# Mutating a nanobody against a Uma2 family endonuclease

The target is a Uma2 family endonuclease from an unclassified Microcoleus, possibly a single domain of it.

Target sequence: MPYSANLKFRCVRPDSTVDFDRDVKVPNYARSGIQEVWLWDLEENCLEVYRQPTINGYTSIQKFERGQQISPLAFPDFVVSIDLILG

Starting nanobody, numbered sequentially along the chain: QVQLVESGGGLVQAGGTLKLSCAASGSLSSNYTLAWYRQAPGKQRELVASISSGDNTYYADSVKGRFTISKDNAENTLYLRMNSLKPEDTAVYYCKATDFGSYTTEHYWGQGTQVTVSS

Predicted starting complex, target first:
């Protein structure tokens, strides 16, 4: 895996309270220039992929579910099955 | 089945510009990544740039600011515009498609096009 901040992976379990990961951490990653964030939402059982960082946050957000596959843009050969992430 | 054919390579002086094209025959799914890789003699193949089906891009640090990846969905063609070329950019450039299907992923490679940058 590359050592620059090309990919962050986070596991979150948000509830009815303030979503610290989505409201604070992810916007901070974008301002820091982190290229891509994978956020595993344990409550919704999905993977959210954030791309295109700006000072105002990420401009691309995609949700992935079982039966789908994805690779990080910096590592196109590293294909991950969503089923393996979600268990 | 997808076939990829690169074109646009050649010999260019340092500081020059080239535009590579990669024509795809066949159909990709709604979820894919297209990429340019390059390999110089005696070196490992390296990623140059990638673009998702949603137009999200990535560039290797060595080419950022000089190269631009783009695609034309209507013409089913991937491009790499290379500005301010350096002798270190000399390599065979390969087009790659990673097509994310249901429970399967297909990988397609072009045959490569030579880019030679002379000082």
């Amino acid at each position: 895996m590359p050592y620059s901040a090309n990919l962050k992976f986070r596991c979150v379990r948000p509830d009815s309270t303030v979503d610290f990961d989505r409201d604070v951490k992810v916007p901070n990653y974008a301002r820091s220039g982190i290229q891509e964030v994978w956020l595993w939402d344990l409550e919704e059982n999905c993977l959210e992929v954030y791309r295109q960082p700006t000072i105002n946050g990420y401009t691309s957000i995609q949700k992935f579910e079982r039966g789908q596959q994805i690779s990080p843009l910096a590592f196109p050969d590293f294909v991950v099955s969503i089923d393996l992430i979600l268990g | 089945q997808v076939q990829l054919v690169e074109s646009g390579g050649g010999l260019v002086q340092a500081g020059g510009t080239l535009k590579l094209s990669c024509a795809a025959s066949g159909s990709l799914s709604s979820n894919y990544t297209l990429a340019w890789y390059r390999q110089a003699p005696g070196k490992q193949r390296e990623l140059v740039a990638s673009i998702s089906s949603g137009d999200n891009t990535y560039y290797a640090d060595s080419v950022k600011g000089r190269f631009t990846i783009s695609k034309d969905n209507a013409e089913n063609t991937l491009y790499l515009r290379m500005n301010s070329l350096k002798p270190e950019d000399t390599a065979v450039y390969y087009c790659k498609a990673t097509d994310f299907g249901s429970y399967t992923t297909e990988h397609y490679w072009g045959q490569g096009t030579q880019v030679t940058v002379s000082s």

All structures and outcomes here are computed predictions, and none has been tested by experiment.

## G54N/Y58F/F100L

Here is what G54N/Y58F/F100L does to this binder: it raises predicted affinity. In CDR2, Gly54 has no steady contact, whereas the Asn54 amide hydrogen-bonds to target Gln62. Phe58 keeps the tyrosine's packing on target Leu73 and Ala74 and adds Asn6 and Gln35. In CDR3, the smaller Leu100 gives up target Ser71 but still rests on Gln69, Ile70 and Val79.

Elsewhere, the binder's Thr57 gains a backbone hydrogen bond to target Gln52, while its Tyr103 loses contact with target Gly67. No single mutation can take the credit, and all three enter the parent sequence.

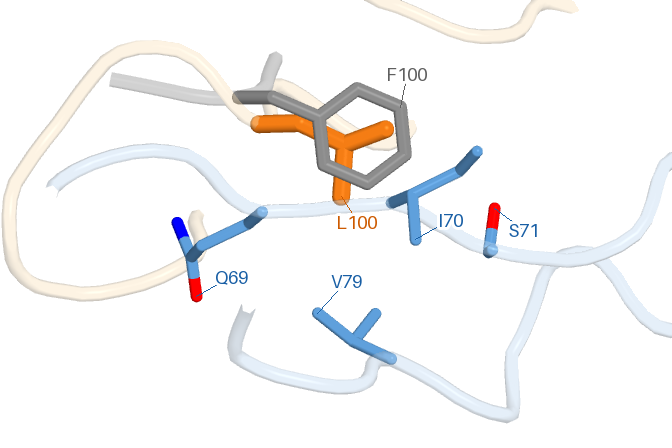
F100L beside target Gln69, Ile70, Ser71 and Val79, with the old side chain gray, the new one orange and target residues blue. Throughout, dashed lines are the polar contacts of just the one model drawn; the discussion ignores those that don't recur across predictions.

## A35F/S52V

A35F/S52V likely disfavors complex formation strongly, and no reliable pose emerges. Ala35 in CDR1 only grazes target Pro76, and Ser52 in CDR2 grazes target Arg51 and Leu73. Light contact need not mean spare room, so the larger replacements may crowd the interface. The parent sequence stays.

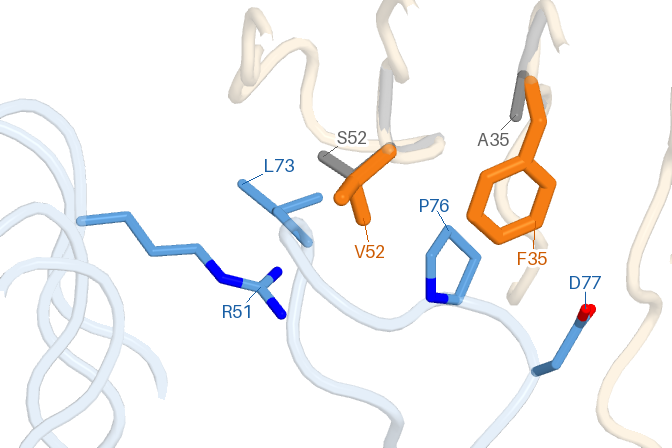
A35F/S52V overlaid on the parent pose, near target Arg51, Leu73 and Pro76.

## F58Y/L100F/T105S

With F58Y/L100F/T105S, the modelled association seems to deteriorate. Tyr58 keeps all the phenylalanine's packing and adds a hydrogen bond to target Asn6, while Phe100 regains target Ser71. In CDR3, Ser105 still touches target Val79 but lacks the threonine's hydrogen bond to Gln69. That loss may matter, although the two reversions could also contribute. Added contacts do not guarantee improvement, and the mutant is dropped.

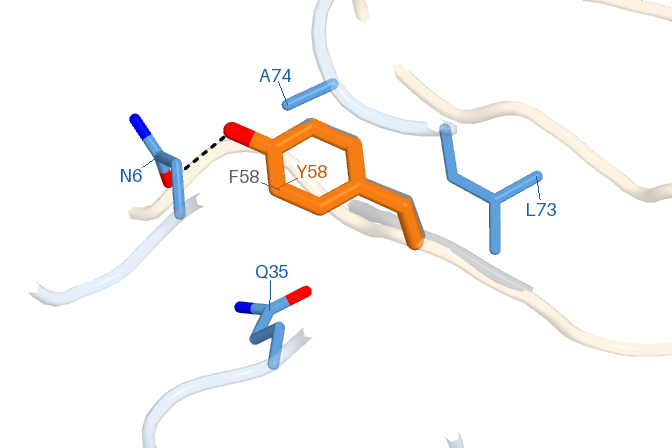
F58Y with target Asn6, Gln35, Leu73 and Ala74.

## T33I/S50Y/F58L

T33I/S50Y/F58L is expected to weaken binding sharply and gives no dependable pose. In the parent sequence, which is kept, Thr33 of CDR1 lies against target Pro76, and Ser50 of CDR2 hydrogen-bonds to the backbone of target Leu73. Tyrosine probably holds its hydroxyl too far out to make that bond. Isoleucine removes the hydroxyl at 33, and leucine the flat ring at 58.

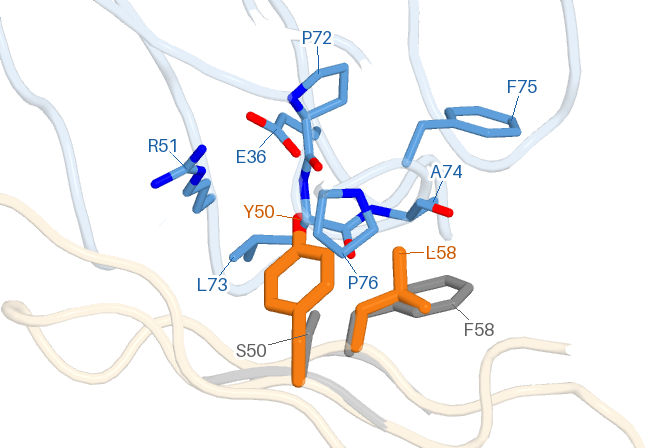
S50Y and F58L overlaid on the parent pose, near target Leu73, Ala74 and Pro76.

## A35L/S50V

The mutant A35L/S50V is predicted to be strongly affinity-reducing and is discarded. Its placement is uncertain, but valine has no side-chain group that could replace the bond from Ser50 to target Leu73. Leu35 also adds bulk near target Pro76. Either could be responsible.

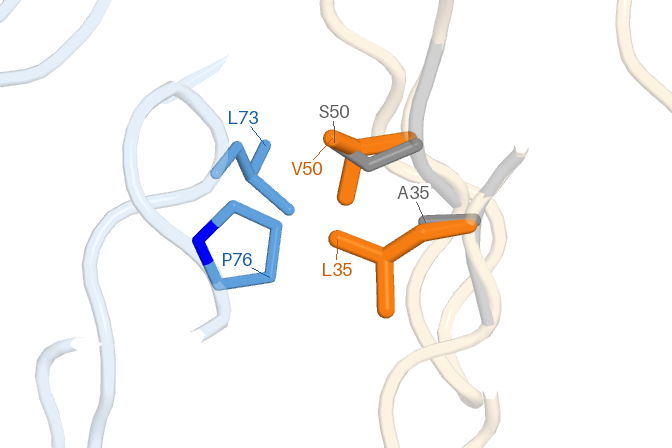
A35L/S50V overlaid on the parent pose, beside target Leu73 and Pro76.

## S50D/F58W

Computed affinity following S50D/F58W turns out far lower, with no trustworthy pose. Aspartate, unlike serine, cannot normally donate a side-chain hydrogen bond, and its charge may be costly beside target Leu73. Tryptophan may also outgrow the space Phe58 occupies. Neither mutation is retained.

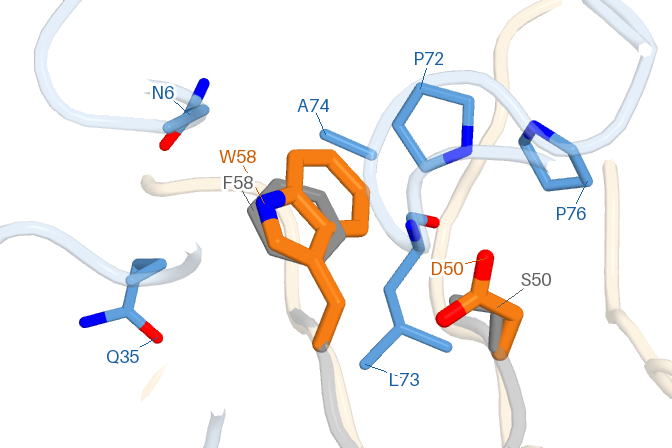
S50D/F58W overlaid on the parent pose, near target Asn6, Gln35, Leu73 and Ala74.

## S52T/K96A/T104D

For S52T/K96A/T104D, the predicted effect is a steep fall in affinity, and the complex cannot be placed reliably. Alanine removes the salt bridge between Lys96 in CDR3 and target Asp77, a plausible cause. However, Thr52 also adds a branch, and Asp104 puts a charge where threonine only brushes target Gln69. The parent sequence stands.

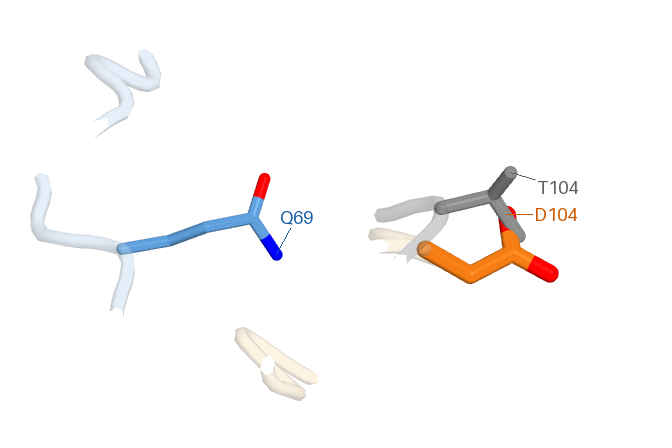
T104D overlaid on the parent pose, next to target Gln69.

## T33N/S102A

T33N/S102A likely works strongly against complex formation, leaving the pose unresolved. Asparagine lacks the methyl group that may help Thr33 pack on target Pro76. Ser102 in CDR3 reaches target Gln69 through a backbone hydrogen bond, which alanine could in principle keep, so the contacts explain little here. The mutant is set aside.

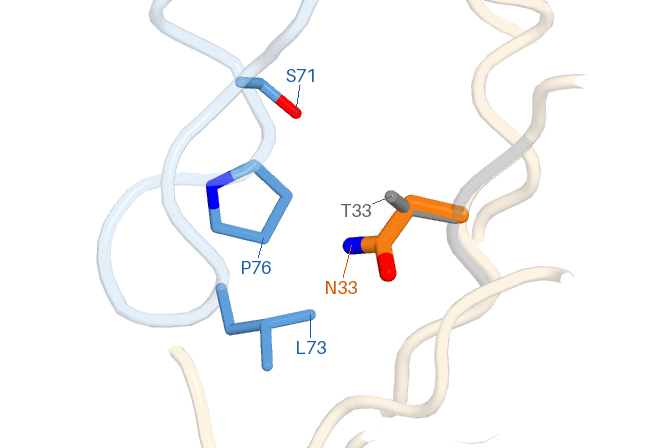
T33N overlaid on the parent pose, near target Ser71, Leu73 and Pro76.

## S50W/T57P

With S50W/T57P, predicted association deteriorates greatly, and no convincing pose is found. Tryptophan replaces the small hydroxyl-bearing side chain at target Leu73 with a large double ring. Proline lacks a backbone NH and restricts the chain, which could disrupt the bond from Thr57 to target Gln52. Both are rejected.

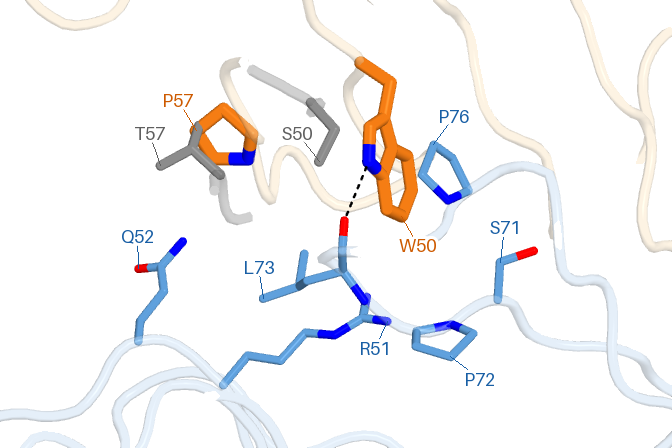
S50W/T57P with target Arg51, Gln52, Leu73 and Pro76.

## S50Y/N56T/F58Y

S50Y/N56T/F58Y is expected to impair binding severely, again without a reliable pose. Asn56 in CDR2 packs on target Arg51 and Gln52 and hydrogen-bonds to Ser60, which the shorter threonine may not reach. Tyr58 has been accommodated before, so suspicion falls more on positions 50 and 56. The parent sequence is unchanged.

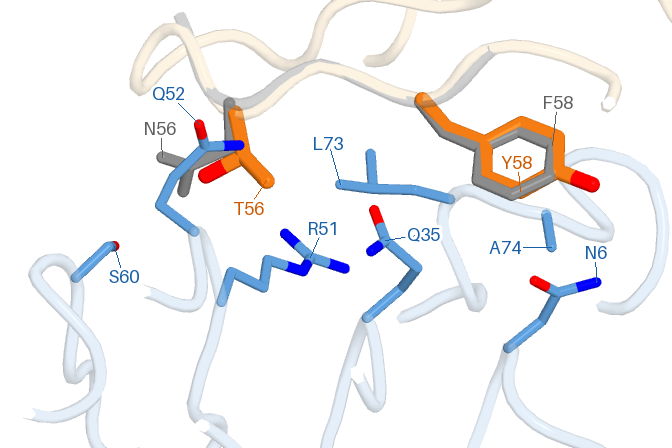
N56T and F58Y overlaid on the parent pose, near target Arg51, Gln52, Ser60 and Leu73.

## A35W/S50Y/T104Q

The model classes A35W/S50Y/T104Q as strongly affinity-reducing and settles on no pose. Two large rings replace small side chains near target Pro76 and Leu73, so crowding is a reasonable inference. The effect of lengthening residue 104 near target Gln69 cannot be separated out. Nothing is carried forward.

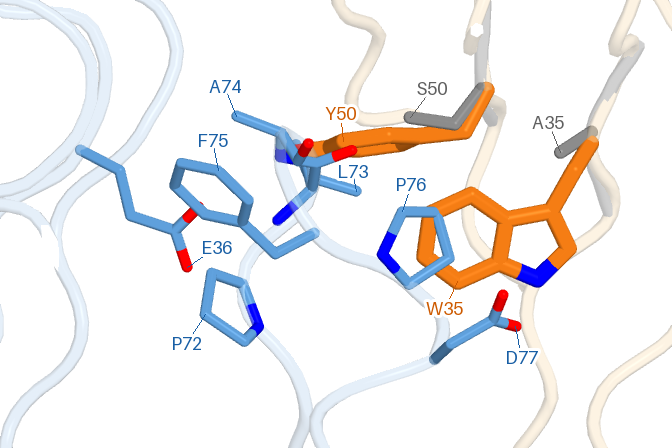
A35W and S50Y overlaid on the parent pose, near target Leu73, Pro76 and Asp77.

## F58M/T98P

Predicted affinity after F58M/T98P is much lower, and the binder's position is uncertain. Flexible methionine may cover target Leu73 and Ala74 less well than a rigid ring. Thr98 in CDR3 makes only glancing contact with target Pro76, Asp77 and Val79, but proline there could distort the loop. The parent sequence remains.

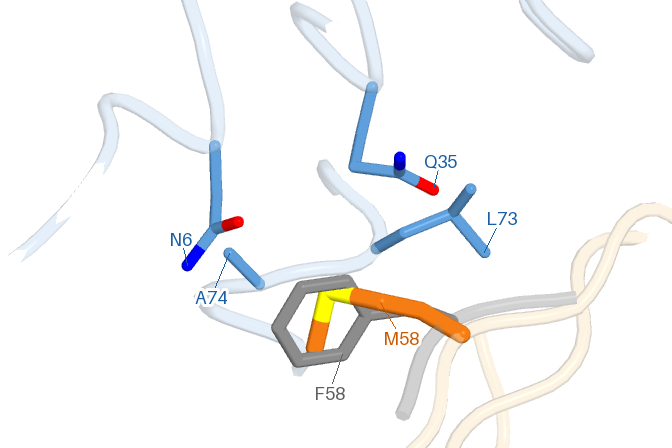
F58M with target Asn6, Gln35, Leu73 and Ala74.

## N31D/N56H

In the model, N31D/N56H lowers affinity substantially and yields no credible pose. Asn31 in CDR1 hydrogen-bonds to the backbone of target Gln69, and aspartate keeps its shape but loses its donor group. Histidine at 56 may fit poorly among target Arg51, Gln52 and Ser60. Both asparagines are kept.

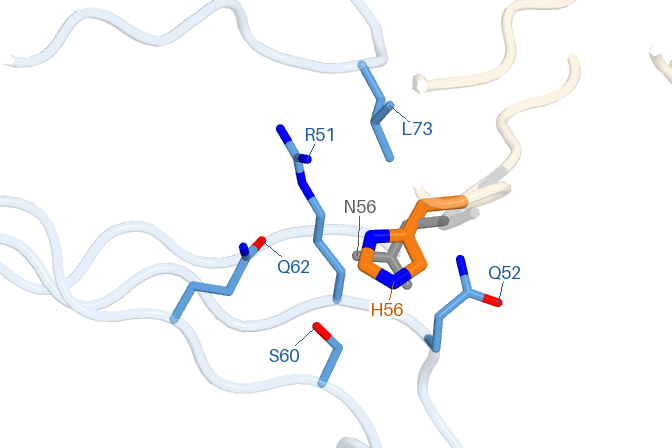
N56H with target Arg51, Gln52, Ser60 and Gln62.

## S50G/F58L

S50G/F58L is likely to hinder complex formation greatly, and its pose is undetermined. Both side chains shrink, so crowding is a less likely explanation. Glycine removes the hydroxyl facing target Leu73, and leucine offers less surface than Phe58 to the same patch. The mutant is dropped.

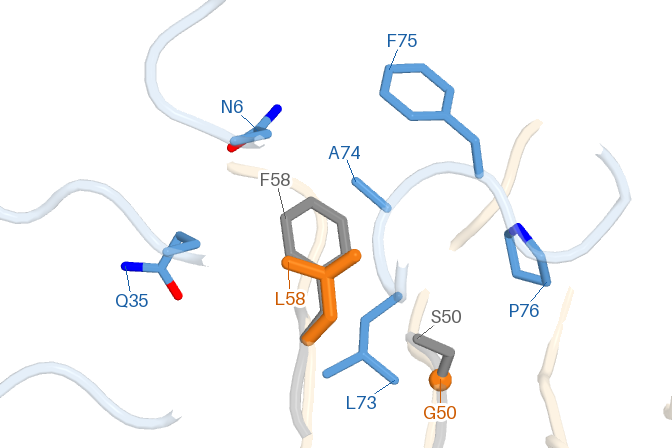
S50G/F58L overlaid on the parent pose, near target Gln35, Leu73 and Ala74.

## F58Y/K96H

With F58Y/K96H, the computed association seems far weaker, and no firm pose results. Histidine is shorter than lysine and mostly uncharged at neutral pH, making it a poor partner for target Asp77. Because other Tyr58 mutants do adopt a pose, loss of the salt bridge is the likelier cause. The parent sequence is retained.

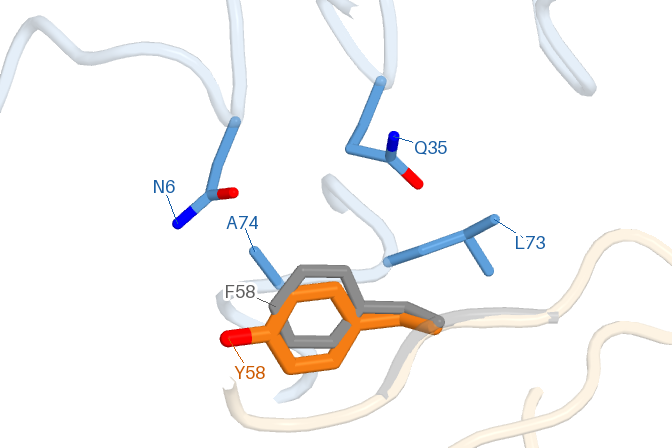
F58Y overlaid on the parent pose, with target Asn6, Gln35, Leu73 and Ala74.

## S52G/F58Y/S102L

S52G/F58Y/S102L is expected to weaken binding markedly. A pose does form, with fewer contacts at each mutated site. Gly52 loses the serine's light touch on target Arg51, Tyr58 does not pack on target Asn6, and Leu102 merely brushes target Gln69 where serine made a backbone hydrogen bond. These losses may add up, and the mutant is rejected.

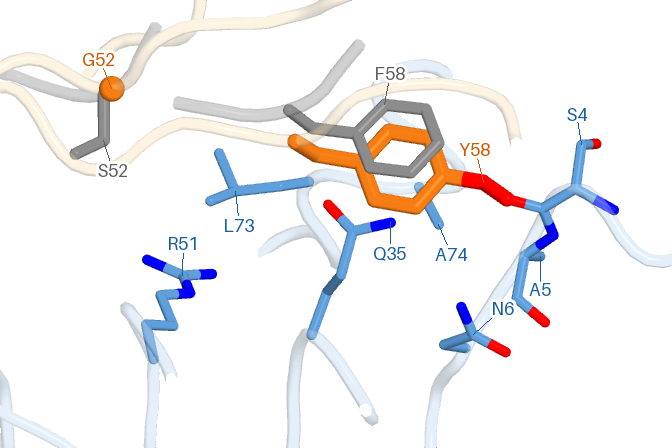
S52G and F58Y with target Asn6, Gln35, Arg51 and Leu73.

## F58N/T98S/S102T

The prediction for F58N/T98S/S102T is strongly affinity-reducing, with no secure pose. Small, polar asparagine seems a poor substitute for the ring covering target Leu73 and Ala74. Ser98 also loses a methyl group near target Pro76, while Thr102 adds one near target Gln69. The parent sequence stays.

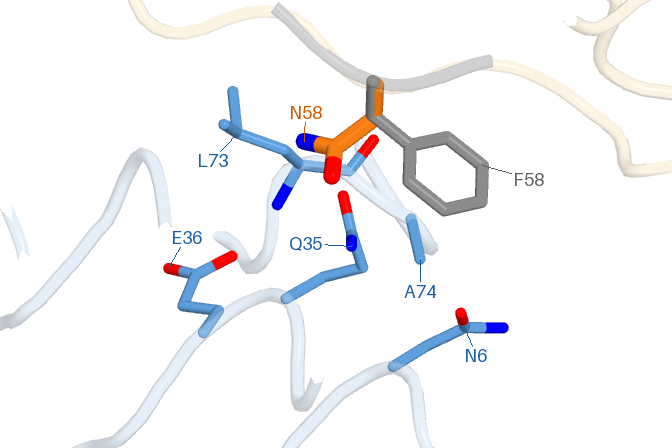
F58N overlaid on the parent pose, near target Asn6, Gln35, Leu73 and Ala74.

## S50T/T98V

Modelled affinity following S50T/T98V turns out higher. Thr50 preserves the hydrogen bond to the backbone of target Leu73 and now also packs on that residue, presumably through its added methyl group. Val98 resembles threonine in shape but is nonpolar, and it rests on target Pro76 where Thr98 only skimmed it. The binder's Tyr103 also regains its packing on target Gly67.

Either mutation, or both, may account for the gain. This mutant becomes the parent sequence.

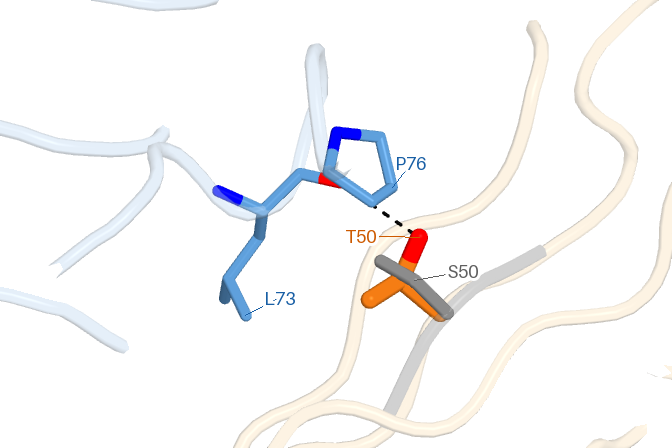
S50T with target Leu73 and Pro76.

## A35D/S52Y/L100F

A35D/S52Y/L100F causes a large drop in predicted affinity and leaves no reliable pose. Asp35 brings a charge close to nonpolar target Pro76, and Tyr52 adds a ring near target Arg51 and Leu73. Phe100 has fitted against target Ile70 and Val79 before, making the other two mutations stronger suspects. None is adopted.

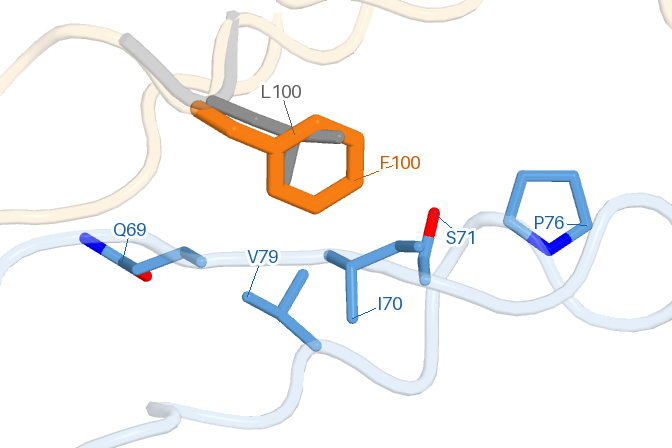
L100F overlaid on the parent pose, with target Gln69, Ile70, Ser71 and Val79.

## What the target wants from a binder

The best design carries S50T/G54N/Y58F/T98V/F100L. It is predicted to bind far better than the starting nanobody, although its modelled interface is only moderately confident.

Final sequence: QVQLVESGGGLVQAGGTLKLSCAASGSLSSNYTLAWYRQAPGKQRELVATISSNDNTFYADSVKGRFTISKDNAENTLYLRMNSLKPEDTAVYYCKAVDLGSYTTEHYWGQGTQVTVSS

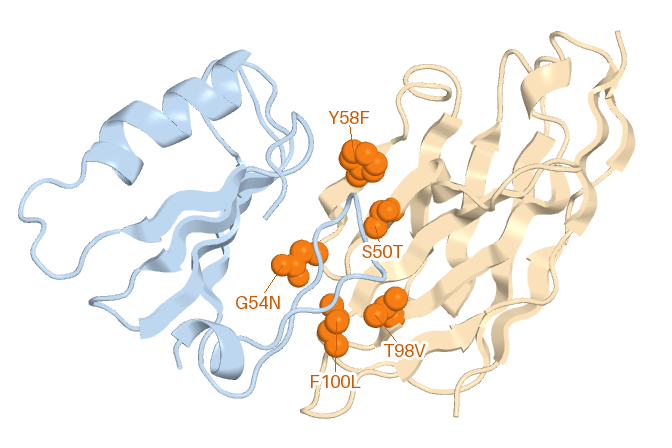
The final complex, with the target pale blue, the binder pale orange and side chains that differ from the start as orange spheres.

The predictions favor closely fitted nonpolar side chains over the target's Leu73, Ala74 and Pro76. The binder supplies Phe58 and Val98, supported by framework Tyr37 and Leu47. Position 50 appears to need a small side chain with a hydroxyl, with threonine both bonding to target Leu73 and packing against it. Nearby, the binder's Leu100 covers target Ile70 and Val79, and its Tyr103 rests on target Gly67.

Around this packing, the favored design keeps a positive Lys96 opposite target Asp77 and a set of neutral polar partners. Binder Asn31 and Thr105 bond to target Gln69, while binder Asn54, Asn56 and Thr57 bond to target Gln62, Ser60 and Gln52, respectively.

The predictions argue against bulk or charge at binder positions 35 and 50, large rings at 52, proline at 57 or 98, replacing Thr33 or Lys96, and exchanging Phe58 for a nonaromatic residue or tryptophan. Because every mutant combines mutations, these preferences are inferences rather than isolated effects.